The binder was built to cover a mixed surface on the ASCH domain-containing protein from Salinicoccus, formed by the exposed faces of several β-strands and the loops beside them. One end is largely hydrophobic, with an acidic loop at its edge, and the other is rich in lysine and arginine, with aromatic and aliphatic side chains among the charges. Every structure and every effect on binding described here came from a structure prediction model, and none was measured in a laboratory.

The target sequence was: MDIKCVEATLKDDLETYYYPNQLAVWKVTFRTLLFTRKELVVTYGDAVTGNIGIVVDVPDVSSMEADEAKVIPRGISDDAFHEKSREALRKYFIYKRRVWKIPKIECDYVDSFFVPYQVEERTTKSGDTKYYLYEPLSNMYEELKKHKVIKSFVLGEGEIKV

The binder, a minibinder of 68 residues, started as: MDFKIEYYMILLDMLIEMIRELIELLEYLKENGASEEAYQIVLDELNFVIRDFNMAFKQFEEYLESLQ

Modelled complex:
């Protein structure tokens, strides 16, 4: 299937899985004492859990063909993402940025993309199998068991929350 | 459409709008005898936004060149 995936340096001999995400670009207009200020802000959404992050940049993505069996299904609608993002931005500007009045929050662009993860199987000294998750974007490993969504999908347990 | 292209087009449009609005505000303040302090605060913001526009424009040019 054709997907937009974040560009990353992948390890050649590891299986790659694609985690669904959403993004939106927002124009936030708010009042200061002397003038109206505008900021362009980006929200990222984990399209499985619904967690929202606020950032100031968009990822570098490429179109690619992915094995459908390696694509983790999304559980969050675009409408839910939009509403969660808007509320997160409202709280951020009111409570952390301490703007004087309720900000005007306008969505200019919404899309979806995938983040690559790789799974490495390792054999312990005792002959047991352990699975590690490699995160190409951070160049970090950790035990797969700590990432329940990816673990359930990779190992076929069906513990993915929707 | 490329996410970065969409992002930069929206960003540059917003920054141009802000520059226009700040210039209009500076003209208003001058015509209505605003304090030097108020004028300078708005002028500093205008210069900041112009700097942001130039930086964003340069970043966009560099990105477009990387696609070749």
């Amino acid at each position: 299937m054709d997907i937009k995936c974040v560009e990353a340096t992948l390890k050649d001999d590891l299986e790659t899985y694609y985690y669904p995400n959403q993004l939106a670009v927002w124009k936030v207009t708010f009042r200061t004492l002397l003038f109206t200020r505008k900021e362009l802000v980006v929200t990222y959404g984990d399209a499985v859990t619904g967690n929202i992050g606020i950032v100031v940049d968009v990822p570098d993505v490429s179109s690619m063909e992915a094995d459908e069996a390696k694509v983790i299904p999304r559980g969050i609608s675009d409408d839910a993402f939009h509403e969660k993002s808007r509320e997160a931005l409202r709280k951020y500007f009111i409570y952390k940025r301490r703007v004087w009045k309720i900000p005007k929050i306008e969505c200019d662009y919404v899309d979806s993309f995938f983040v690559p993860y790789q799974v490495e199987e390792r054999t312990t000294k005792s002959g047991d199998t352990k699975y590690y998750l490699y995160e190409p974007l951070s160049n970090m490993y950790e035990e797969l068991k700590k990432h329940k969504v990816i673990k359930s999908f990779v190992l076929g347990e069906g513990e993915i929350k929707v | 459409m490329d996410f970065k292209i969409e992002y930069y087009m929206i960003l540059l449009d917003m920054l141009i709008e802000m520059i226009r609005e700040l210039i209009e505000l500076l003209e208003y303040l001058k015509e209505n005898g605003a304090s030097e302090e108020a004028y300078q605060i708005v002028l500093d913001e205008l210069n900041f936004v112009i700097r942001d526009f130039n930086m964003a424009f340069k970043q966009f040019e560099e990105y477009l060149e990387s696609l070749q």

Most of the modelled contacts came from the binder's first helix. Its F3 lay in a hydrophobic patch lined by the target's L23, V58, P59, V61, Y109 and F113, while its K4 formed salt bridges with the target's D57 and D60. Further along, binder residues Y7, I10, L11 and M14 covered the target's V25 and L40, and E17 and E21 paired with the target's K27 and K38. At the far end, binder L22 and L25 rested against the target's F35. The second helix added I41 against the target's L34, and E45 beside F35 and in a salt bridge with R37.

The first mutant carried L25->I, near the end of helix 1, and it ranked lower than the starting design. L25 had lain against the target's F35, and I25 made only marginal contact with it. Leucine and isoleucine are equally hydrophobic and equal in size, so the difference probably lay in the shape of the side chain. The starting design remained the incumbent.

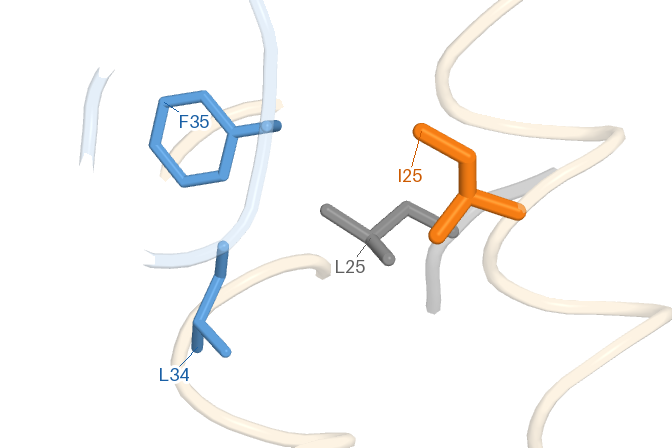
Close-up of L25->I, with the old side chain in gray, the new one in orange and the target's L34 and F35 in blue. Only one of the repeated predictions is pictured each time, with dashes for its possible hydrogen bonds; the description keeps to bonds found in a majority of the models.

The next mutant combined F3->M, E21->D and L22->I in helix 1 with A38->V in helix 2, and its modelled interface deteriorated. M3 kept much of the hydrophobic patch but lost the target's K4 and Y109. D21, one methylene shorter than glutamate, no longer paired with the target's K38, although binder E17 picked up that lysine. I22 had no steady contact, the unchanged L25 also came away from F35, and binder K4 lost its salt bridge with D57. With so many changes at once, the decline could not be assigned to any one substitution.

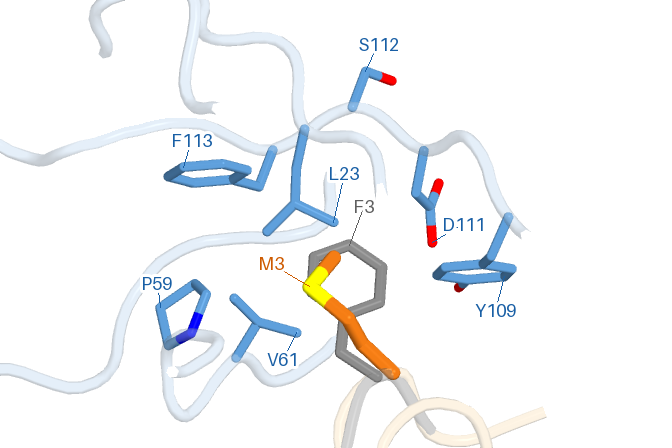
Close-up of F3->M with the target's L23, P59, V61, Y109, D111, S112 and F113.

M18->Q, in the middle of helix 1, left computed binding about where it was. M18 had lain along the target's K38, and Q18 did the same. Glutamine is of similar length and carries no charge, which may be why the exchange was tolerated. It was not carried forward.

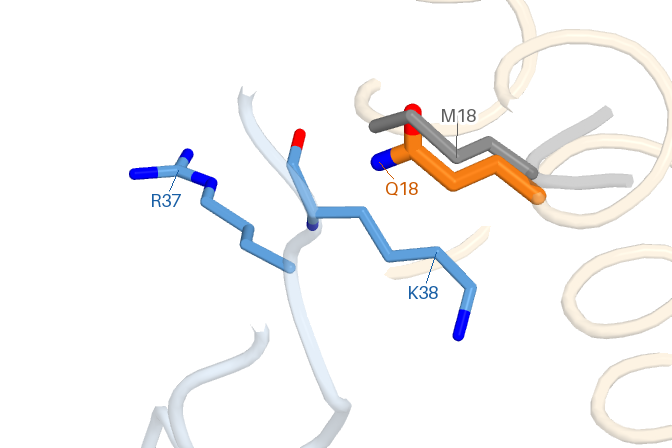
Close-up of M18->Q with the target's R37 and K38.

At the same position, M18->E was expected to reduce affinity. E18 still touched the target's K38, and opposite charges alone would have suggested a benefit. The losses appeared elsewhere: binder L22 and L25 both left F35, and binder K4 lost its hydrogen bond to the backbone of V58. Why a glutamate here should accompany those changes was not clear from the contacts. The starting design was retained.

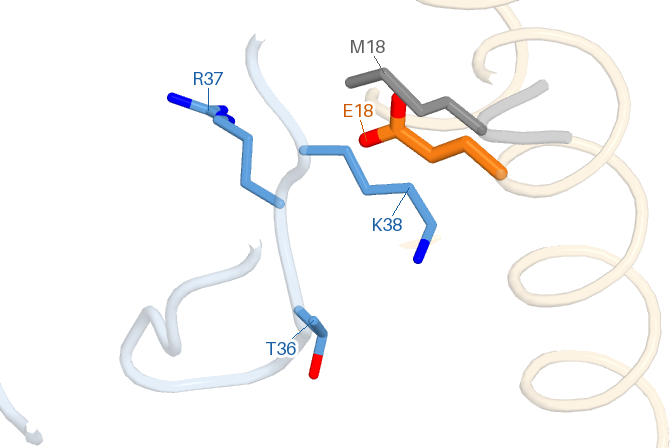
Close-up of M18->E with the target's T36, R37 and K38.

F3->Y, which adds a hydroxyl group to the aromatic ring, ranked lower than the incumbent. Y3 gained hydrogen bonds to the target's D111 and to the backbone of S112, but it lost contact with K4, Y109 and F113 of the target. Binder Y7 also moved off V25, while I10 gained Y109. A plausible reason is that the polar hydroxyl suited this mostly hydrophobic patch poorly, despite its new partners.

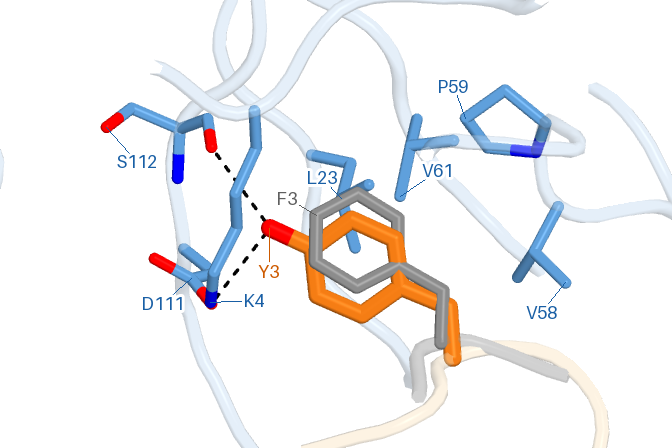
Close-up of F3->Y with the target's K4, L23, V58, P59, V61, D111 and S112.

E6->V, one helical turn before I10, ranked higher than the starting design. Both E6 and V6 lay against the target's Y109, so the partner stayed the same while the chemistry changed from a charged side chain to a hydrophobic one. That is probably a better match for an aromatic ring. The gain came even though binder Y7 lost its contact with V25. E6->V was carried forward, and the mutant bearing it became the incumbent.

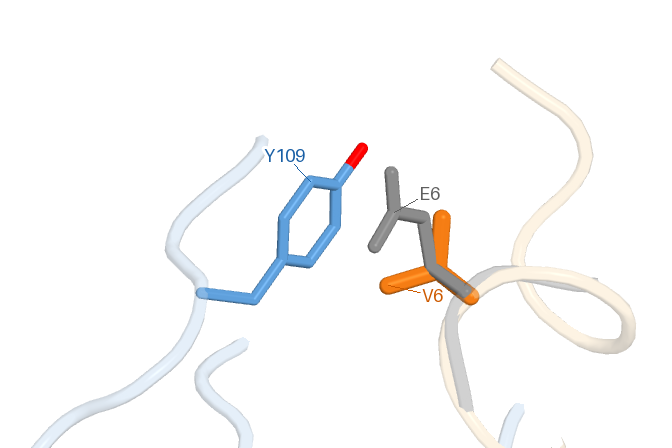
Close-up of E6->V with the target's Y109.

On this new background, M1->K, F3->M, M18->S and L25->I were introduced together, and computed binding went down. K1 made no more than slight contact with the target's K4. M3 held only P59, V61, D111 and F113, S18 reached K38 weakly, and I25 lost F35. Binder L22 also left F35, and K4 lost its salt bridge with D57; the gains were Y7 against V25 and I41 against F35, the latter at the cost of L34. L25->I had ranked lower by itself on the starting design, but its share of this result was not isolated. The incumbent stood.

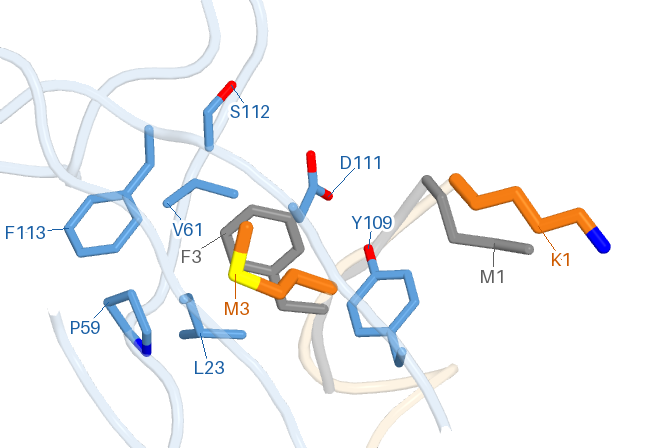
Close-up of F3->M and M1->K with the target's L23, P59, V61, Y109, D111, S112 and F113.

A mutant with F3->N, K4->H, Y7->W and L11->M ranked far lower. N3 kept only V58 from the hydrophobic patch, with a hydrogen bond to Y109. H4 gave up the salt bridges that binder K4 had made with D57 and D60, keeping a hydrogen bond to D60. W7 spread over V25, L40, V42, V56 and V58 but lost the hydrogen bond that Y7 had made to the backbone of V56, and M11 stayed on L40. Small, polar asparagine is a poor replacement for phenylalanine in a hydrophobic patch, which may have contributed, but the substitutions were not separated.

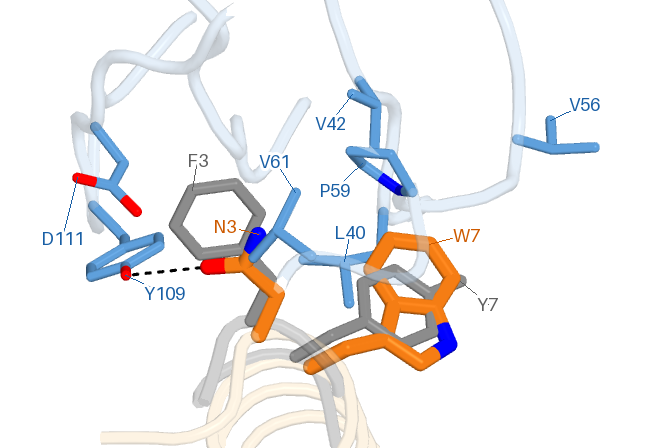
Close-up of F3->N and Y7->W with the target's L40, V42, V56, P59, V61, Y109 and D111.

L25->I was then tested alone on the incumbent carrying V6, and again it was expected to reduce affinity. I25 had no steady contact with the target, and binder L22 left F35 as well. I41 moved from L34 to F35 without making up the difference. The repeated result suggested that the shape of leucine mattered at this position on either background.

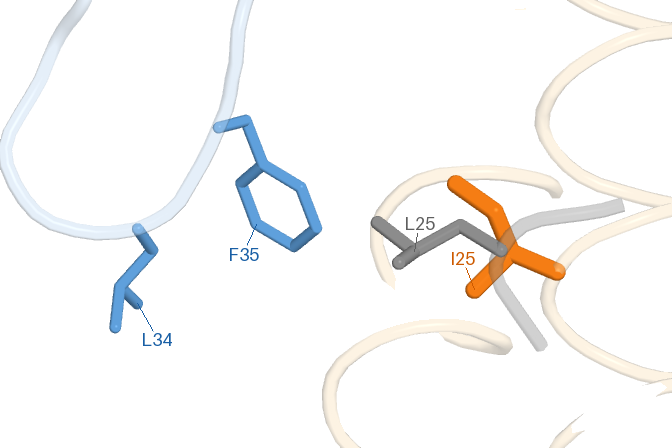
Close-up of L25->I on the V6 background with the target's L34 and F35.

F3->L, K4->L, L25->S and A38->L were combined in another mutant, whose modelled interface deteriorated greatly. L3 retained L23, P59, V61, Y109 and D111 but lost V58 and F113. L4 lay near V58 and D60 without any salt bridge, S25 lost F35, and L38 had no steady contact. An uncharged leucine cannot pair with the acidic loop as lysine does, which probably hurt, though its effect was not isolated. The incumbent was kept.

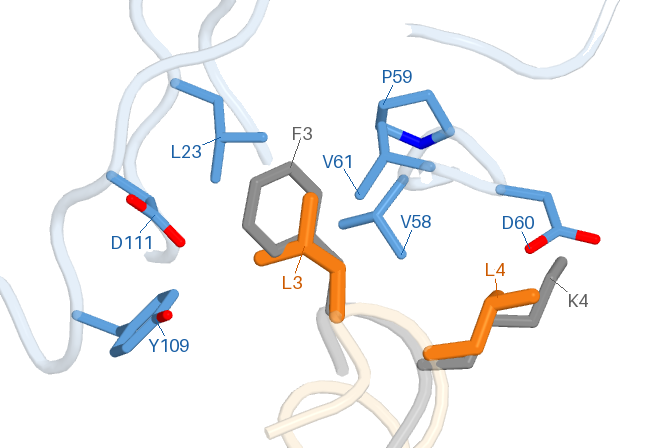
Close-up of F3->L and K4->L with the target's L23, V58, P59, D60, V61, Y109 and D111.

With F3->L, K4->R, E21->D and V42->A, the mutant ranked lower, though not by as wide a margin. R4 preserved the salt bridges with D57 and D60 and gained a hydrogen bond to the backbone of V58, as its retained positive charge would allow. L3 lost D111 and F113, D21 fell short of K38 while E17 reached it, A42 lost the slight contacts of V42, and L22 left F35. The favorable contacts of R4 therefore did not rescue the combination, and which substitution caused the decline stayed open.

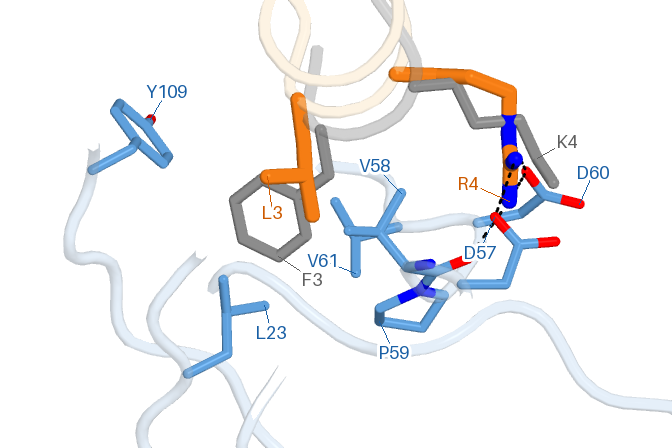
Close-up of F3->L and K4->R with the target's L23, D57, V58, P59, D60, V61 and Y109.

F3->M, V6->M, I10->W and E21->W gave a mutant that ranked far lower than the incumbent. None of the substituted residues could be placed against the target with confidence, whereas the incumbent had F3 in the hydrophobic patch, V6 on Y109, I10 on V25, L40 and D108, and E21 paired with K38. Introducing bulky tryptophans at two positions may have been too much for this surface, but the model gave no contacts with which to test that idea.

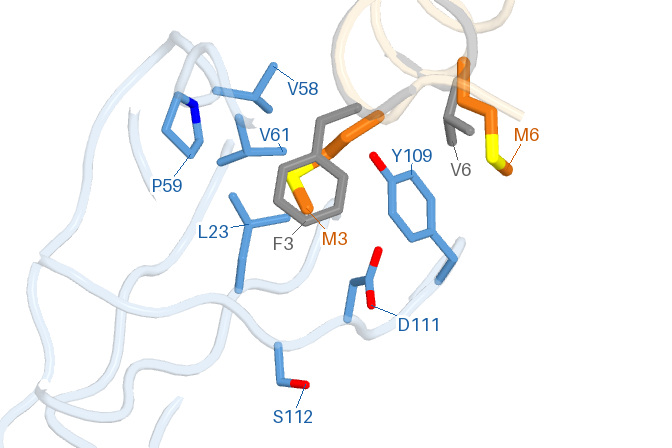
Close-up of F3->M and V6->M with the target's L23, V58, P59, V61, Y109, D111 and S112.

The mutant with F3->M, A38->D, F60->H and E65->R showed essentially unchanged computed binding. M3 lost the target's K4 and Y109 but held the rest of the patch, and D38 settled against L34, which A38 had only grazed. Residues 60 and 65 of the binder had no steady target contact before or after. Y7 regained V25, while binder K4 lost its salt bridge with D57. The incumbent was not replaced.

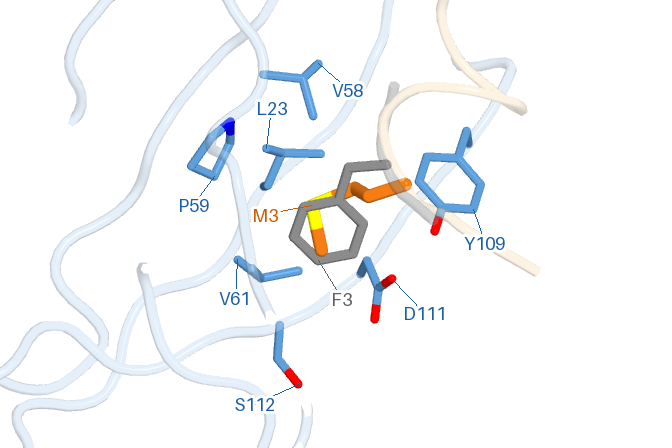
Close-up of F3->M with the target's L23, V58, P59, V61, Y109, D111 and S112, in the mutant that also carried F60->H and E65->R.

Much the same happened with F3->M, A38->D, L43->F and L46->A, which ranked level with the incumbent. M3 again kept L23, V58, P59, V61 and D111, and D38 again lay on L34. The exchanges at binder positions 43 and 46 were away from the target in both models. Once more Y7 gained V25 and K4 lost D57.

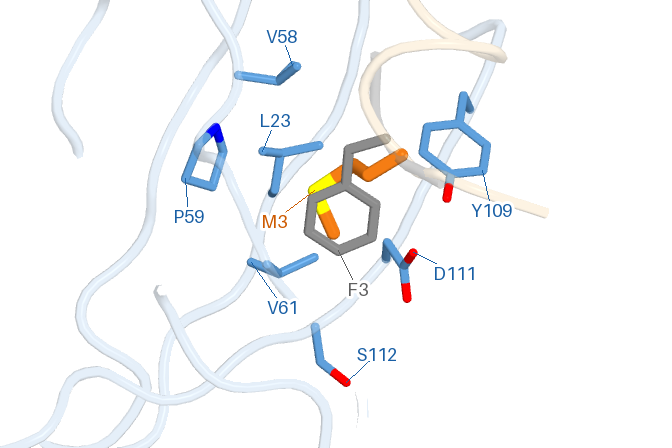
Close-up of F3->M with the target's L23, V58, P59, V61, Y109, D111 and S112, in the mutant that also carried L43->F and L46->A.

F3->M was next made alone, and its predicted affinity was about the same as the incumbent's. M3 kept L23, P59, V61 and D111 but lost the target's K4, V58, Y109 and F113. The gain of V25 by Y7 and the loss of the salt bridge between binder K4 and D57 recurred, so both could accompany this substitution by itself. Methionine is also large and hydrophobic, which probably explains why it served nearly as well as phenylalanine. F3 was kept.

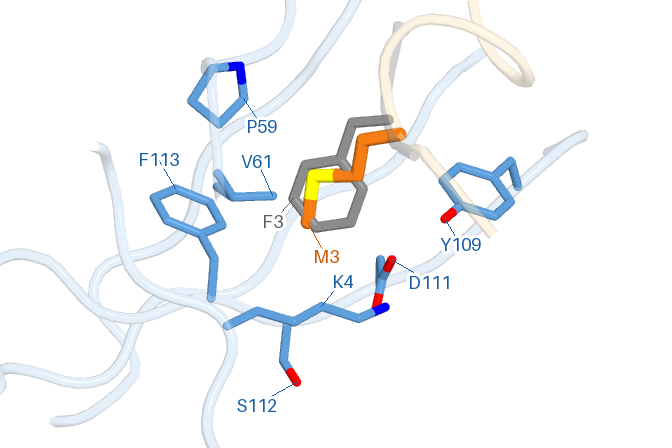
Close-up of F3->M as a single substitution with the target's K4, P59, V61, Y109, D111, S112 and F113.

A38->D, at the start of the interface formed by helix 2, also made no clear difference alone. D38 made firmer contact with the target's L34 than A38 had. An acidic side chain gains little from an aliphatic partner, which may be why the extra contact brought no visible benefit. The incumbent was unchanged.

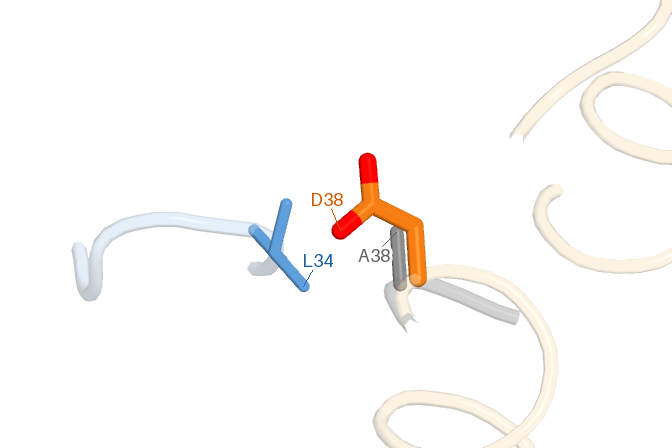
Close-up of A38->D with the target's L34.

N32->T left the ranking where it stood. Neither N32 nor T32 had steady contact with the target, so little direct effect would be expected. Binder K4 nevertheless lost its salt bridge with D57 in this model, and the ranking did not suffer for it.

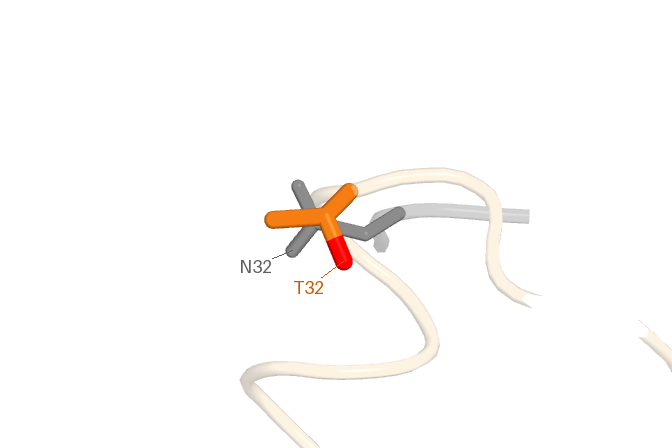
Close-up of N32->T, which has no target residue near enough to be drawn.

M18->S, E31->A, A38->D and F48->R were brought together in a mutant that ranked higher than the incumbent. S18 touched K38 only lightly where M18 had lain along it, and D38 again rested on L34. Position 31 had no steady target contact with either residue. R48 came close to the target's R37, a pairing of like charges that would normally be unfavorable. The contacts therefore did not explain the improvement. A38->D had been neutral alone, so the gain probably depended on the other substitutions or on the combination. All of these substitutions were carried forward.

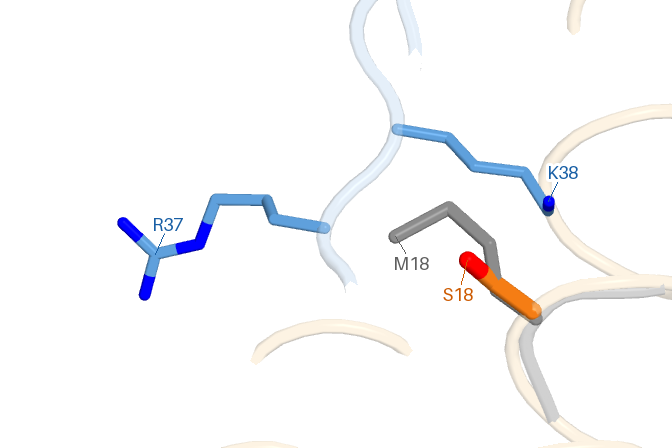
Close-up of M18->S with the target's R37 and K38.

This mutant, carrying E6->V, M18->S, E31->A, A38->D and F48->R, was the best design overall, and it was expected to bind far better than the starting design. Its interface was modelled with confidence, and its sequence was: MDFKIVYYMILLDMLIESIRELIELLEYLKANGASEEDYQIVLDELNRVIRDFNMAFKQFEEYLESLQ

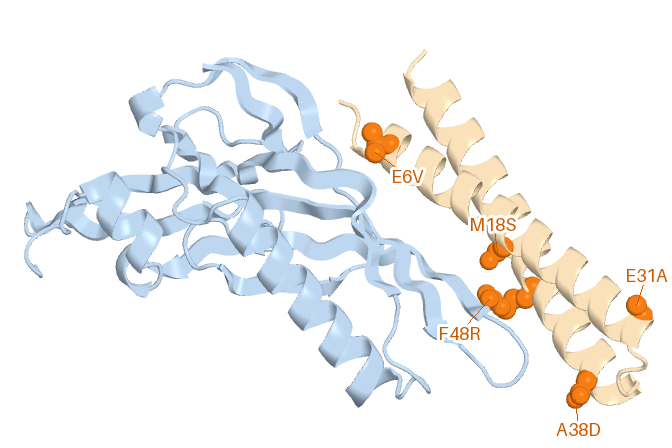
The whole final complex, with the target in pale blue, the binder in pale orange and the side chains that differ from the start shown as orange spheres.

Taken together, the predictions favored a binder whose first helix matched the target's change in character from end to end. At binder position 3, the patch around L23, P59 and V61 wanted a large hydrophobic side chain: phenylalanine and methionine ranked alike when compared directly, tyrosine ranked lower, and leucine and asparagine appeared only in weaker combinations. Position 4 favored a positive charge facing D57 and D60, although no variant there was tested alone; the salt bridge with D57 seemed dispensable, since it was lost without penalty in several mutants. At position 6, valine was preferred to glutamate against Y109.

Farther along, the modelled contacts supported Y7, I10, L11 and M14 over V25 and L40, with tryptophan at position 7 or 10 seen only in much weaker combinations. Glutamates at positions 17, 21 and 45 suited the target's K27, K38 and R37. Shortening E21 to aspartate cost its contact with K38, though always alongside other changes. Position 18 tolerated glutamine but not glutamate, so more negative charge near K38 was not automatically better, and serine there was part of both a weaker and a stronger combination. Leucine at position 25 was the clearest requirement at F35, because isoleucine ranked lower on both backgrounds tested. On helix 2, I41 and E45 supplied contacts with L34, F35 and R37, while aspartate at position 38 was acceptable rather than beneficial by itself. The advantage of the combination that included R48 remained unexplained, and it should not be read as a general case for placing arginine beside R37.